Side-chain changes in an antibody Fv against a DUF190 protein

The surface covered by this antibody Fv lay on a DUF190 domain-containing protein from Aciditerrimonas ferrireducens. It was mostly helical and strongly acidic, with glutamates set among a tryptophan and several small nonpolar side chains, and neighbouring loops completed the site. All structures and binding outcomes described here came from computation, not from measurement.

Target sequence: MATAVERRGGECERARRLVVYATEEDRVGKEPLWSWLVEQARELGLAGATVWRGVDGLGRSGRLRSDRFPDADDGFPMVVEVVDAAERIGRLLEELVAVEPDVLATLEEVDLYRPEAPSHPLDESGDH

Starting Fv: VH: QVQLQQSDAELVKPGASVKISCKASGYVFTRMQMHWAKQKPEQGLEWIGYIDPDDGETKYNEKFKGKATLTADKSSSTAYMQLNSLTSEDSAVYFCKRVFFSHWGQGTTLTVSS VL: DIQMTQSPASLSVSVGETVTITCRASENINNKLAWYQQKQGKSPQLLVYAANILKDGVPSRFSGSGSGTQYSLKINSLQSEDFGSYYCQHYSKTGYTFGGGTRLEIK

Predicted complex (target, then binder):
């Protein structure tokens, strides 16, 4: 009963990716939409959210949104990305749509790679 | 765990006023609008309006302006709907809901009878 | 404000059949539409939002479709627990009007 040492590697799991395209001026009440969304993700138990501040963009109105024009009415583009289990993304999206039905967002099924612990010298015992 | 607990059924006479409560728990009350809906027996749903508990801003279905008044108390996490000048047409089940399409209260039955 | 016309008002069908319920908005609502199921004596339960996004935990035999002013809820292979009332609702910023409802009954 010889056993080859199986190489340790990362594993993929099915997840859902939500990307929300907003601006600095988008609000939920008095709070910026991007800030509201990050806090709501935290309250719903999502592992994290990433916020990018865009340096340039073109919105639905056709107005230029640019770092080069910092006094533009809409402010800078603000993109929020969340990757998590489909259930948690679903809850977050449901609440987002409820407070901002005009939100522009994308939803995508993805494989989330999570590396395991580093390979050990034990991998050599199987005569690689 | 989000919960919306509404006040008990009411039996009132025509011309009176009533105030229905909706106590929220399991989330930050001020971060979500509270909506209200009416359902008459064997009939459909009607949207009444909402209140934003953070700043007290309201929006009403035009049909219910003057009939319904929405308020919220941040310190008790409770939203209220007052209905004035009651008639038999106001007899219905009234629901609160944390967002416009999710997390409904259990309903409060109002009966207006002489 | 936007009017929602839902049809049919009632429908008698057998278990295993496919059902389609429609809503027509008086103006473009840009997929800002939700579908609810309501059992007698209970609060409504969300099935679909954004016209075609199924709420988590809703069986895949339910699906929403449509755009602009015309939207549909489809129930494939109807189950006994699917009988009850169904409502659409828009949320396109001008209000949150419900459709008139559809009562789904056992044939």
């Amino acid at each position: 009963m010889a056993t080859a040492v199986e190489r340790r590697g990362g594993e993929c799991e099915r997840a859902r990716r939500l990307v929300v395209y907003a601006t600095e001026e988008d609000r939920v009440g008095k709070e910026p939409l991007w800030s509201w969304l990050v806090e709501q993700a935290r309250e719903l138990g999502l592992a994290g959210a990433t916020v990018w501040r865009g340096v340039d963009g073109l919105g639905r109105s056709g107005r230029l949104r640019s770092d080069r024009f910092p006094d533009a009415d809409d402010g800078f583009p603000m993109v929020v990305e969340v990757v998590d289990a489909a259930e948690r993304i679903g809850r977050l999206l449901e609440e987002l749509v409820a407070v901002e039905p005009d939100v522009l967002a994308t939803l995508e099924e993805v494989d989330l790679y999570r590396p395991e612990a580093p390979s050990h010298p034990l991998d050599e015992s199987g005569d690689h | 765990q989000v919960q919306l607990q509404q006040s008990d059924a009411e039996l009132v006479k025509p011309g009176a006023s009533v105030k229905i409560s909706c106590k929220a728990s399991g989330y930050v009350f001020t971060r979500m609008q509270m909506h209200w809906a009416k359902q008459k027996p064997e009939q459909g749903l009607e949207w009444i309006g909402y209140i934003d508990p953070d700043d007290g801003e309201t929006k009403y279905n035009e049909k219910f302006k003057g009939k319904a008044t929405l308020t919220a108390d941040k310190s008790s996490s409770t939203a209220y709907m007052q209905l004035n000048s009651l008639t038999s047409e106001d007899s219905a089940v009234y629901f609160c809901k944390r967002v416009f399409f999710s997390h409904w209260g259990q309903g409060t039955t109002l009966t207006v009878s002489s | 404000d936007i009017q929602m016309t839902q049809s049919p008002a009632s429908l008698s069908v057998s278990v295993g059949e496919t059902v389609t319920i429609t809503c027509r908005a008086s103006e473009n609502i840009n997929n800002k539409l939700a579908w609810y199921q309501q059992k007698q004596g209970k609060s409504p339960q969300l099935l679909v939002y954004a016209a075609n996004i199924l709420k988590d935990g809703v069986p895949s035999r339910f699906s929403g479709s449509g755009s602009g002013t015309q939207y549909s809820l489809k129930i494939n292979s109807l189950q006994s627990e699917d009988f009850g009332s169904y409502y659409c609702q828009h949320y396109s910023k001008t209000g949150y009007t419900f459709g008139g409802g559809t009562r789904l009954e056992i044939k």

Residues were numbered sequentially along each chain, not by an antibody scheme. At the start, the heavy chain lay against the target around Trp36 and from Glu94 to Ala98, while the light chain touched residues between Glu87 and Asp102. Each mutant was compared with the parent, meaning the best design up to that point.

The first mutant carried heavy-chain Arg31Tyr, in CDR-H1. The arginine had formed salt bridges with target Glu31 and Glu43, hydrogen-bonded to Gln40 and the Trp36 backbone, and rested against Trp36 and Glu39. Predicted binding was greatly reduced, and the mutant could not be placed reliably on the target. Tyrosine can stack against a tryptophan, but it probably could not replace the positive charge and hydrogen bonding of arginine among these glutamates.

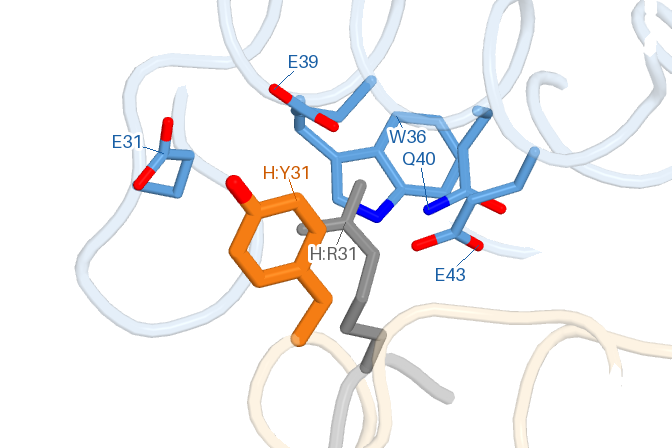
Heavy-chain Arg31Tyr, with the old side chain in gray, the new one in orange, and target Glu31, Trp36, Glu39, Gln40 and Glu43 in blue. Each close-up shows one of several predicted models, with close polar atoms joined by dashes; some don't hold up in repeat predictions, and the text doesn't count them.

Heavy-chain Arg31Trp put a larger ring in place of the same arginine, which had lain on target Trp36 and linked Glu31 with Glu43. Predicted binding fell steeply, leaving no dependable model of the complex. Extra aromatic surface apparently did not make up for the missing charge, and the rigid indole may also have fitted poorly.

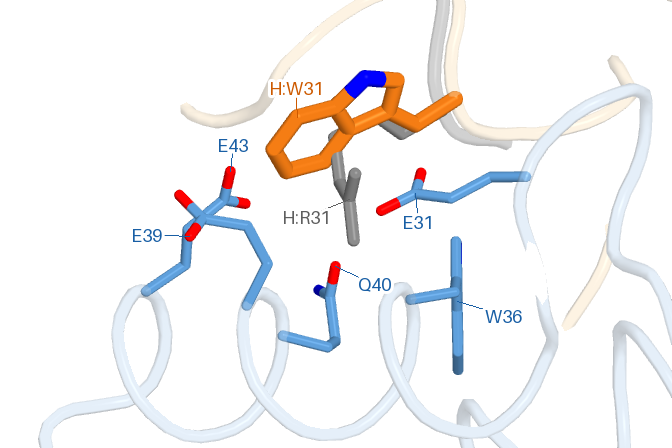
Heavy-chain Arg31Trp beside target Glu31, Trp36, Glu39, Gln40 and Glu43.

Heavy-chain Arg31Tyr was next combined with light-chain Lys93Arg, in CDR-L3. The arginine had held its polar network around target Trp36, and the lysine had paired with target Asp102. The result was a large reduction in predicted binding, with no trustworthy bound arrangement. Arg31Tyr had done this alone, so the mutant showed only that Lys93Arg did not rescue it.

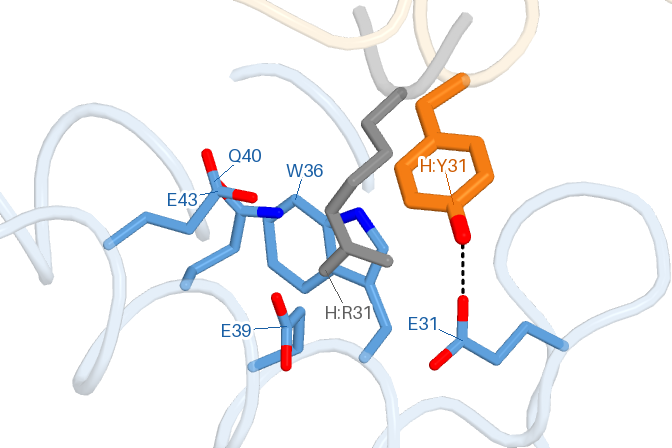
Heavy-chain Arg31Tyr in the double mutant, with target Glu31, Trp36, Glu39, Gln40 and Glu43.

Heavy-chain Val28Thr changed a CDR-H1 valine that had only grazed target Glu43. Predicted binding improved. The threonine formed a hydrogen bond to Glu43, the likely source of the gain: threonine has nearly the shape of valine but trades a methyl group for a hydroxyl, a better neighbour for a carboxylate. This mutant became the parent.

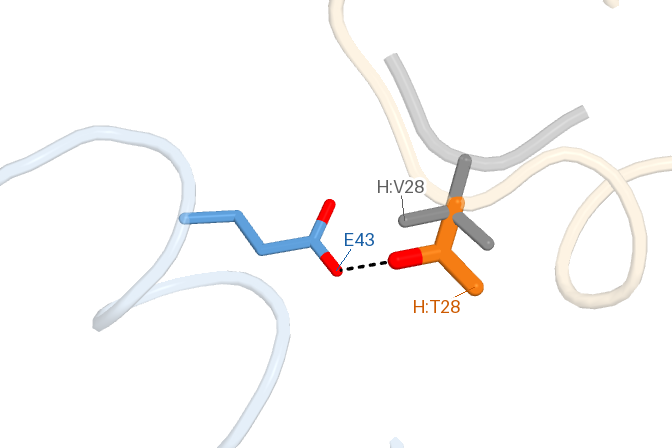
Heavy-chain Val28Thr next to target Glu43.

Light-chain Lys32Asn, in CDR-L1, came together with light-chain Tyr49Arg, in the framework. The lysine had touched target Pro101 and formed a salt bridge with Asp102. The tyrosine had lain against target Glu94 and Val97 and hydrogen-bonded to the Glu94 backbone. Predicted binding was sharply reduced, and the complex was too uncertain to show new contacts. Loss of the charge pair, the aromatic packing or both could have been responsible.

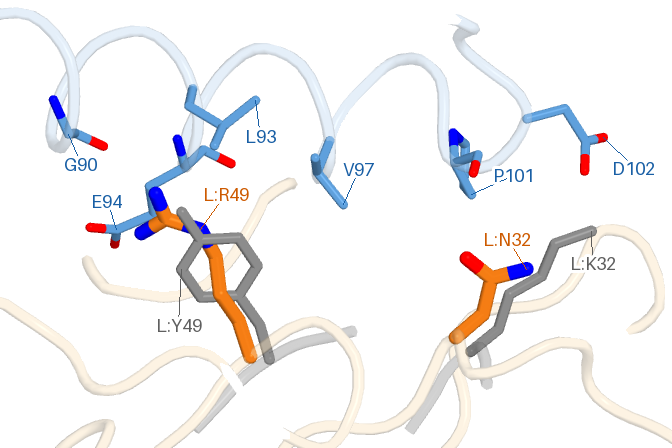
Light-chain Lys32Asn and Tyr49Arg, with target Leu93, Glu94, Val97, Pro101 and Asp102.

Another mutant joined heavy-chain Arg31Lys to light-chain Lys55Ala, in CDR-L2. The arginine had bridged target Glu31 and Glu43, while the light-chain lysine had lain against target Glu94 in a salt bridge. This pair greatly reduced predicted binding and gave no reliable placement. Lysine keeps the charge of arginine but lacks its flat, hydrogen-bonding guanidinium group, and alanine has no charge to offer a glutamate. Either loss may have mattered.

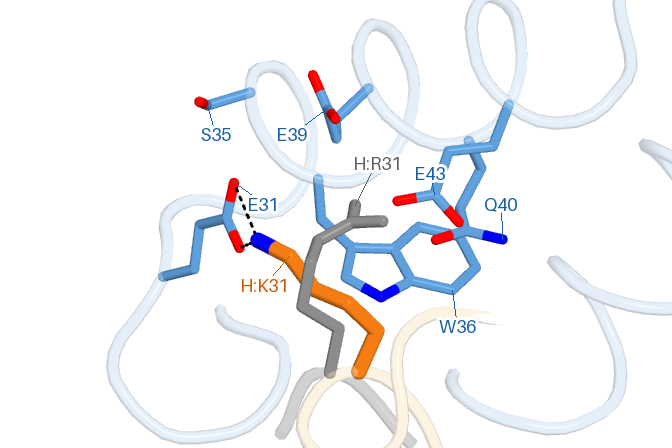
Heavy-chain Arg31Lys among target Glu31, Ser35, Trp36, Glu39, Gln40 and Glu43.

Heavy-chain Met32Leu and Val99Trp altered CDR-H1 and CDR-H3 at once. The methionine had rested on target Trp36, and the valine on target Ala98. Predicted binding dropped far below that of the parent, and the position of the Fv became uncertain. Branched leucine may have fitted Trp36 less well than flexible methionine, or the new tryptophan may have been too bulky, but the effects could not be separated.

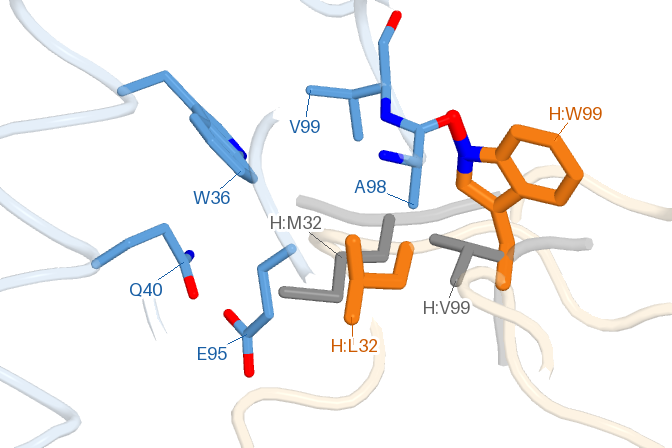
Heavy-chain Met32Leu and Val99Trp, with target Trp36, Gln40, Glu95, Ala98 and Val99.

Light-chain Tyr49Arg was then made alone, replacing the ring that had covered target Glu94 and Val97. Predicted binding was greatly reduced, with no credible bound structure. This mutation was therefore enough for a large loss without light-chain Lys32Asn. Although a glutamate lay nearby, the position seemed to need the packing and backbone hydrogen bond of tyrosine more than a positive charge.

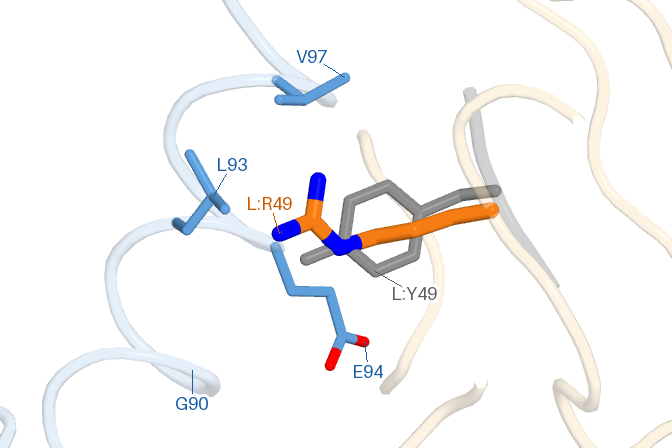
Light-chain Tyr49Arg near target Gly90, Leu93, Glu94 and Val97.

Heavy-chain His103Arg replaced a CDR-H3 histidine that had made only glancing contact with target Glu95. Predicted binding was reduced. The arginine found no lasting partner on the target, although light-chain Lys93 gained a salt bridge with target Glu100 and contact with Pro101. These contacts did not explain the loss.

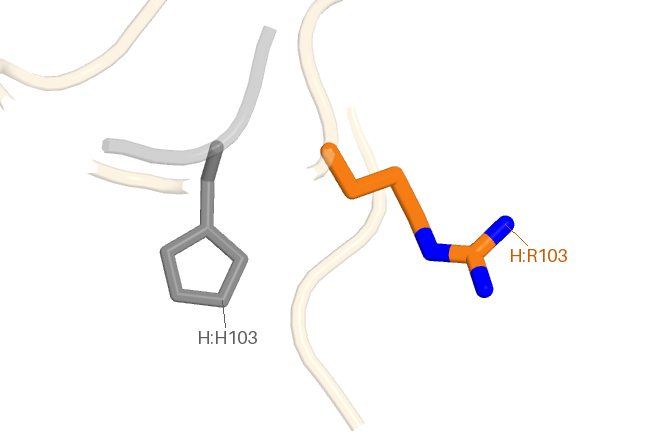
Heavy-chain His103Arg, with no target residue near enough to be drawn.

Heavy-chain Val99Gln was paired with light-chain Gly95Pro, in CDR-L3. The valine had sat against target Ala98, and the glycine had made no consistent target contact. Together they improved predicted binding. The glutamine hydrogen-bonded to the Ala98 backbone, while the proline stayed out of steady contact. Elsewhere, heavy-chain Arg31 lost its salt bridge to target Glu43, heavy-chain Phe101 its packing against Glu94, and light-chain Tyr91 its packing against Val97. The new hydrogen bond or a stiffer loop may have outweighed these losses, but neither mutation was tested alone. Both were carried forward.

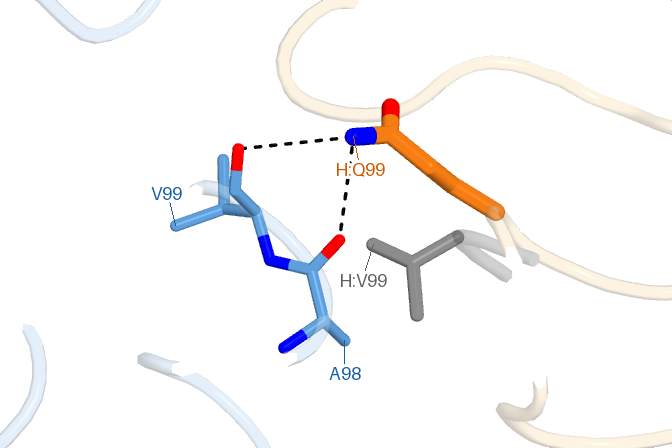
Heavy-chain Val99Gln beside target Ala98 and Val99.

Light-chain Asp56His changed a CDR-L2 aspartate that had lain against target Glu87. Predicted binding was essentially unchanged, and the parent was kept. The histidine touched Glu87 much as the aspartate had. Removing an acid from beside another acid can help, but any repulsion here was apparently minor.

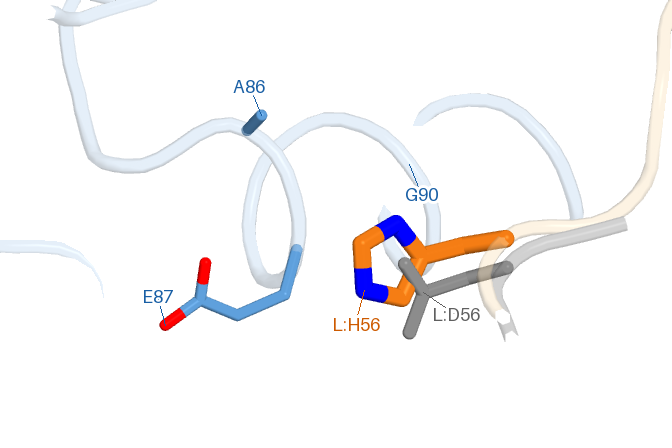
Light-chain Asp56His with target Ala86, Glu87 and Gly90.

Heavy-chain Phe100Gly removed a CDR-H3 ring that, in this parent, had leaned on target Pro101. Predicted binding was improved, making this the new parent. The glycine only brushed target Ala98, but heavy-chain Arg31 regained its salt bridge with Glu43. Target Glu94 also recovered its packing with heavy-chain Phe101 and its hydrogen bond with heavy-chain Ser102. Less bulk, or greater backbone freedom, probably let the other residues settle more closely.

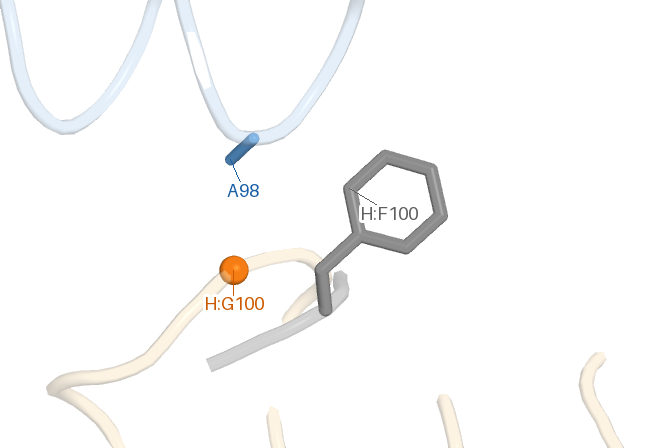
Heavy-chain Phe100Gly near target Ala98.

Light-chain Lys55His and Asp56Trp changed adjacent CDR-L2 residues. The lysine had formed a salt bridge with target Glu94, and the aspartate had scarcely reached Glu87. The pair left predicted binding about unchanged and was not kept. The histidine hydrogen-bonded to Glu94, and the tryptophan lay against target Ala86 and Glu87. Added packing may have offset a weaker polar contact, or both mutations may have been nearly neutral.

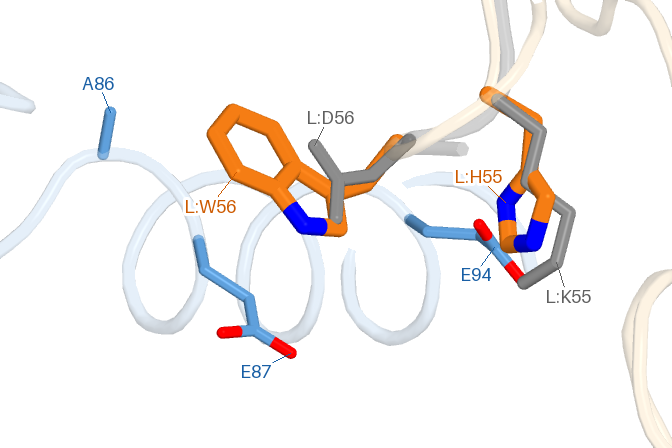
Light-chain Lys55His and Asp56Trp, with target Ala86, Glu87 and Glu94.

Heavy-chain Met32Leu was also combined with heavy-chain Gln99Phe. The methionine had packed against target Trp36 and Glu95, and the glutamine by now rested on target Val99. A large reduction in predicted binding followed. The leucine only skimmed target Trp36, Glu95 and Val99, while the phenylalanine sat against target Ala98 and Val99. Looser packing at position 32 was a plausible cause, but both Met32Leu mutants also had an aromatic residue at position 99, so either change could have been responsible.

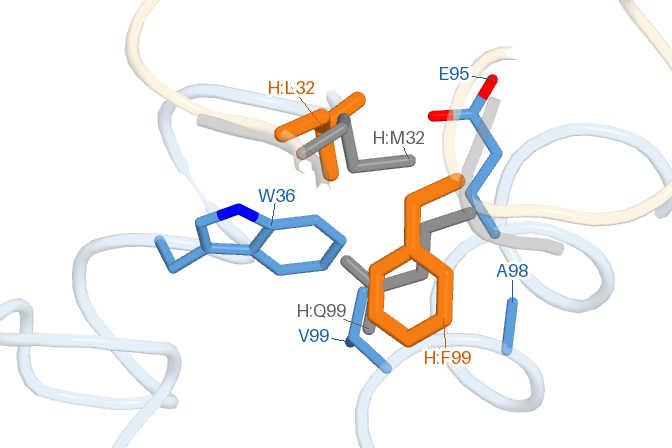
Heavy-chain Met32Leu and Gln99Phe, with target Trp36, Glu95, Ala98 and Val99.

The best design overall carried heavy-chain Val28Thr, Val99Gln and Phe100Gly with light-chain Gly95Pro. Its predicted binding was greatly improved over the starting Fv, and its interface was modelled with confidence.

Best Fv: VH: QVQLQQSDAELVKPGASVKISCKASGYTFTRMQMHWAKQKPEQGLEWIGYIDPDDGETKYNEKFKGKATLTADKSSSTAYMQLNSLTSEDSAVYFCKRQGFSHWGQGTTLTVSS VL: DIQMTQSPASLSVSVGETVTITCRASENINNKLAWYQQKQGKSPQLLVYAANILKDGVPSRFSGSGSGTQYSLKINSLQSEDFGSYYCQHYSKTPYTFGGGTRLEIK

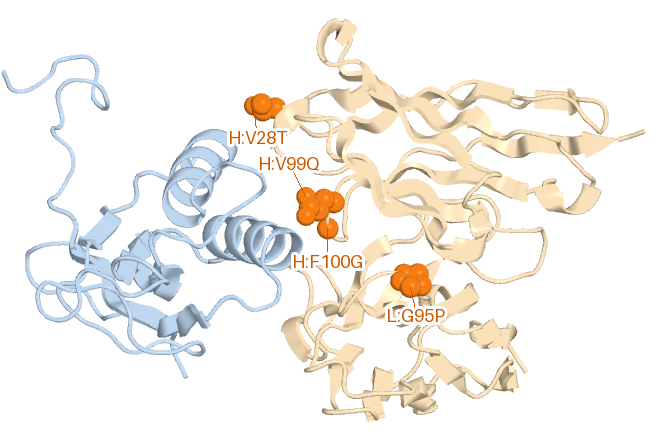
The whole final complex, with the target in pale blue, the Fv in pale orange, and side chains that differ from the start as orange spheres.

Around target Trp36, the predictions favored arginine at heavy-chain 31, pairing with Glu31 and Glu43, and a small hydrogen-bond donor at heavy-chain 28. Methionine at heavy-chain 32 supplied packing beside them. Near target Ala98, they favored glycine over phenylalanine at heavy-chain 100, and glutamine at heavy-chain 99 when accompanied by proline at light-chain 95. Over target Glu94 and Val97, they favored tyrosine at light-chain 49. The best model also kept the ring of heavy-chain Phe101 and the hydroxyl of heavy-chain Ser102 there, and matched target Glu95, Asp102 and Glu94 with heavy-chain Arg98, light-chain Lys32 and light-chain Lys55 respectively, though none of these was mutated alone.

The changes to avoid, by the same predictions, were aromatic residues at heavy-chain 31, arginine at light-chain 49 or heavy-chain 103, and leucine at heavy-chain 32 combined with a large ring at heavy-chain 99. Light-chain 56 appeared tolerant. On this acidic surface, the modelled preference was for well-placed charges and hydrogen bonds, and simply adding positive charge or bulk brought no gain.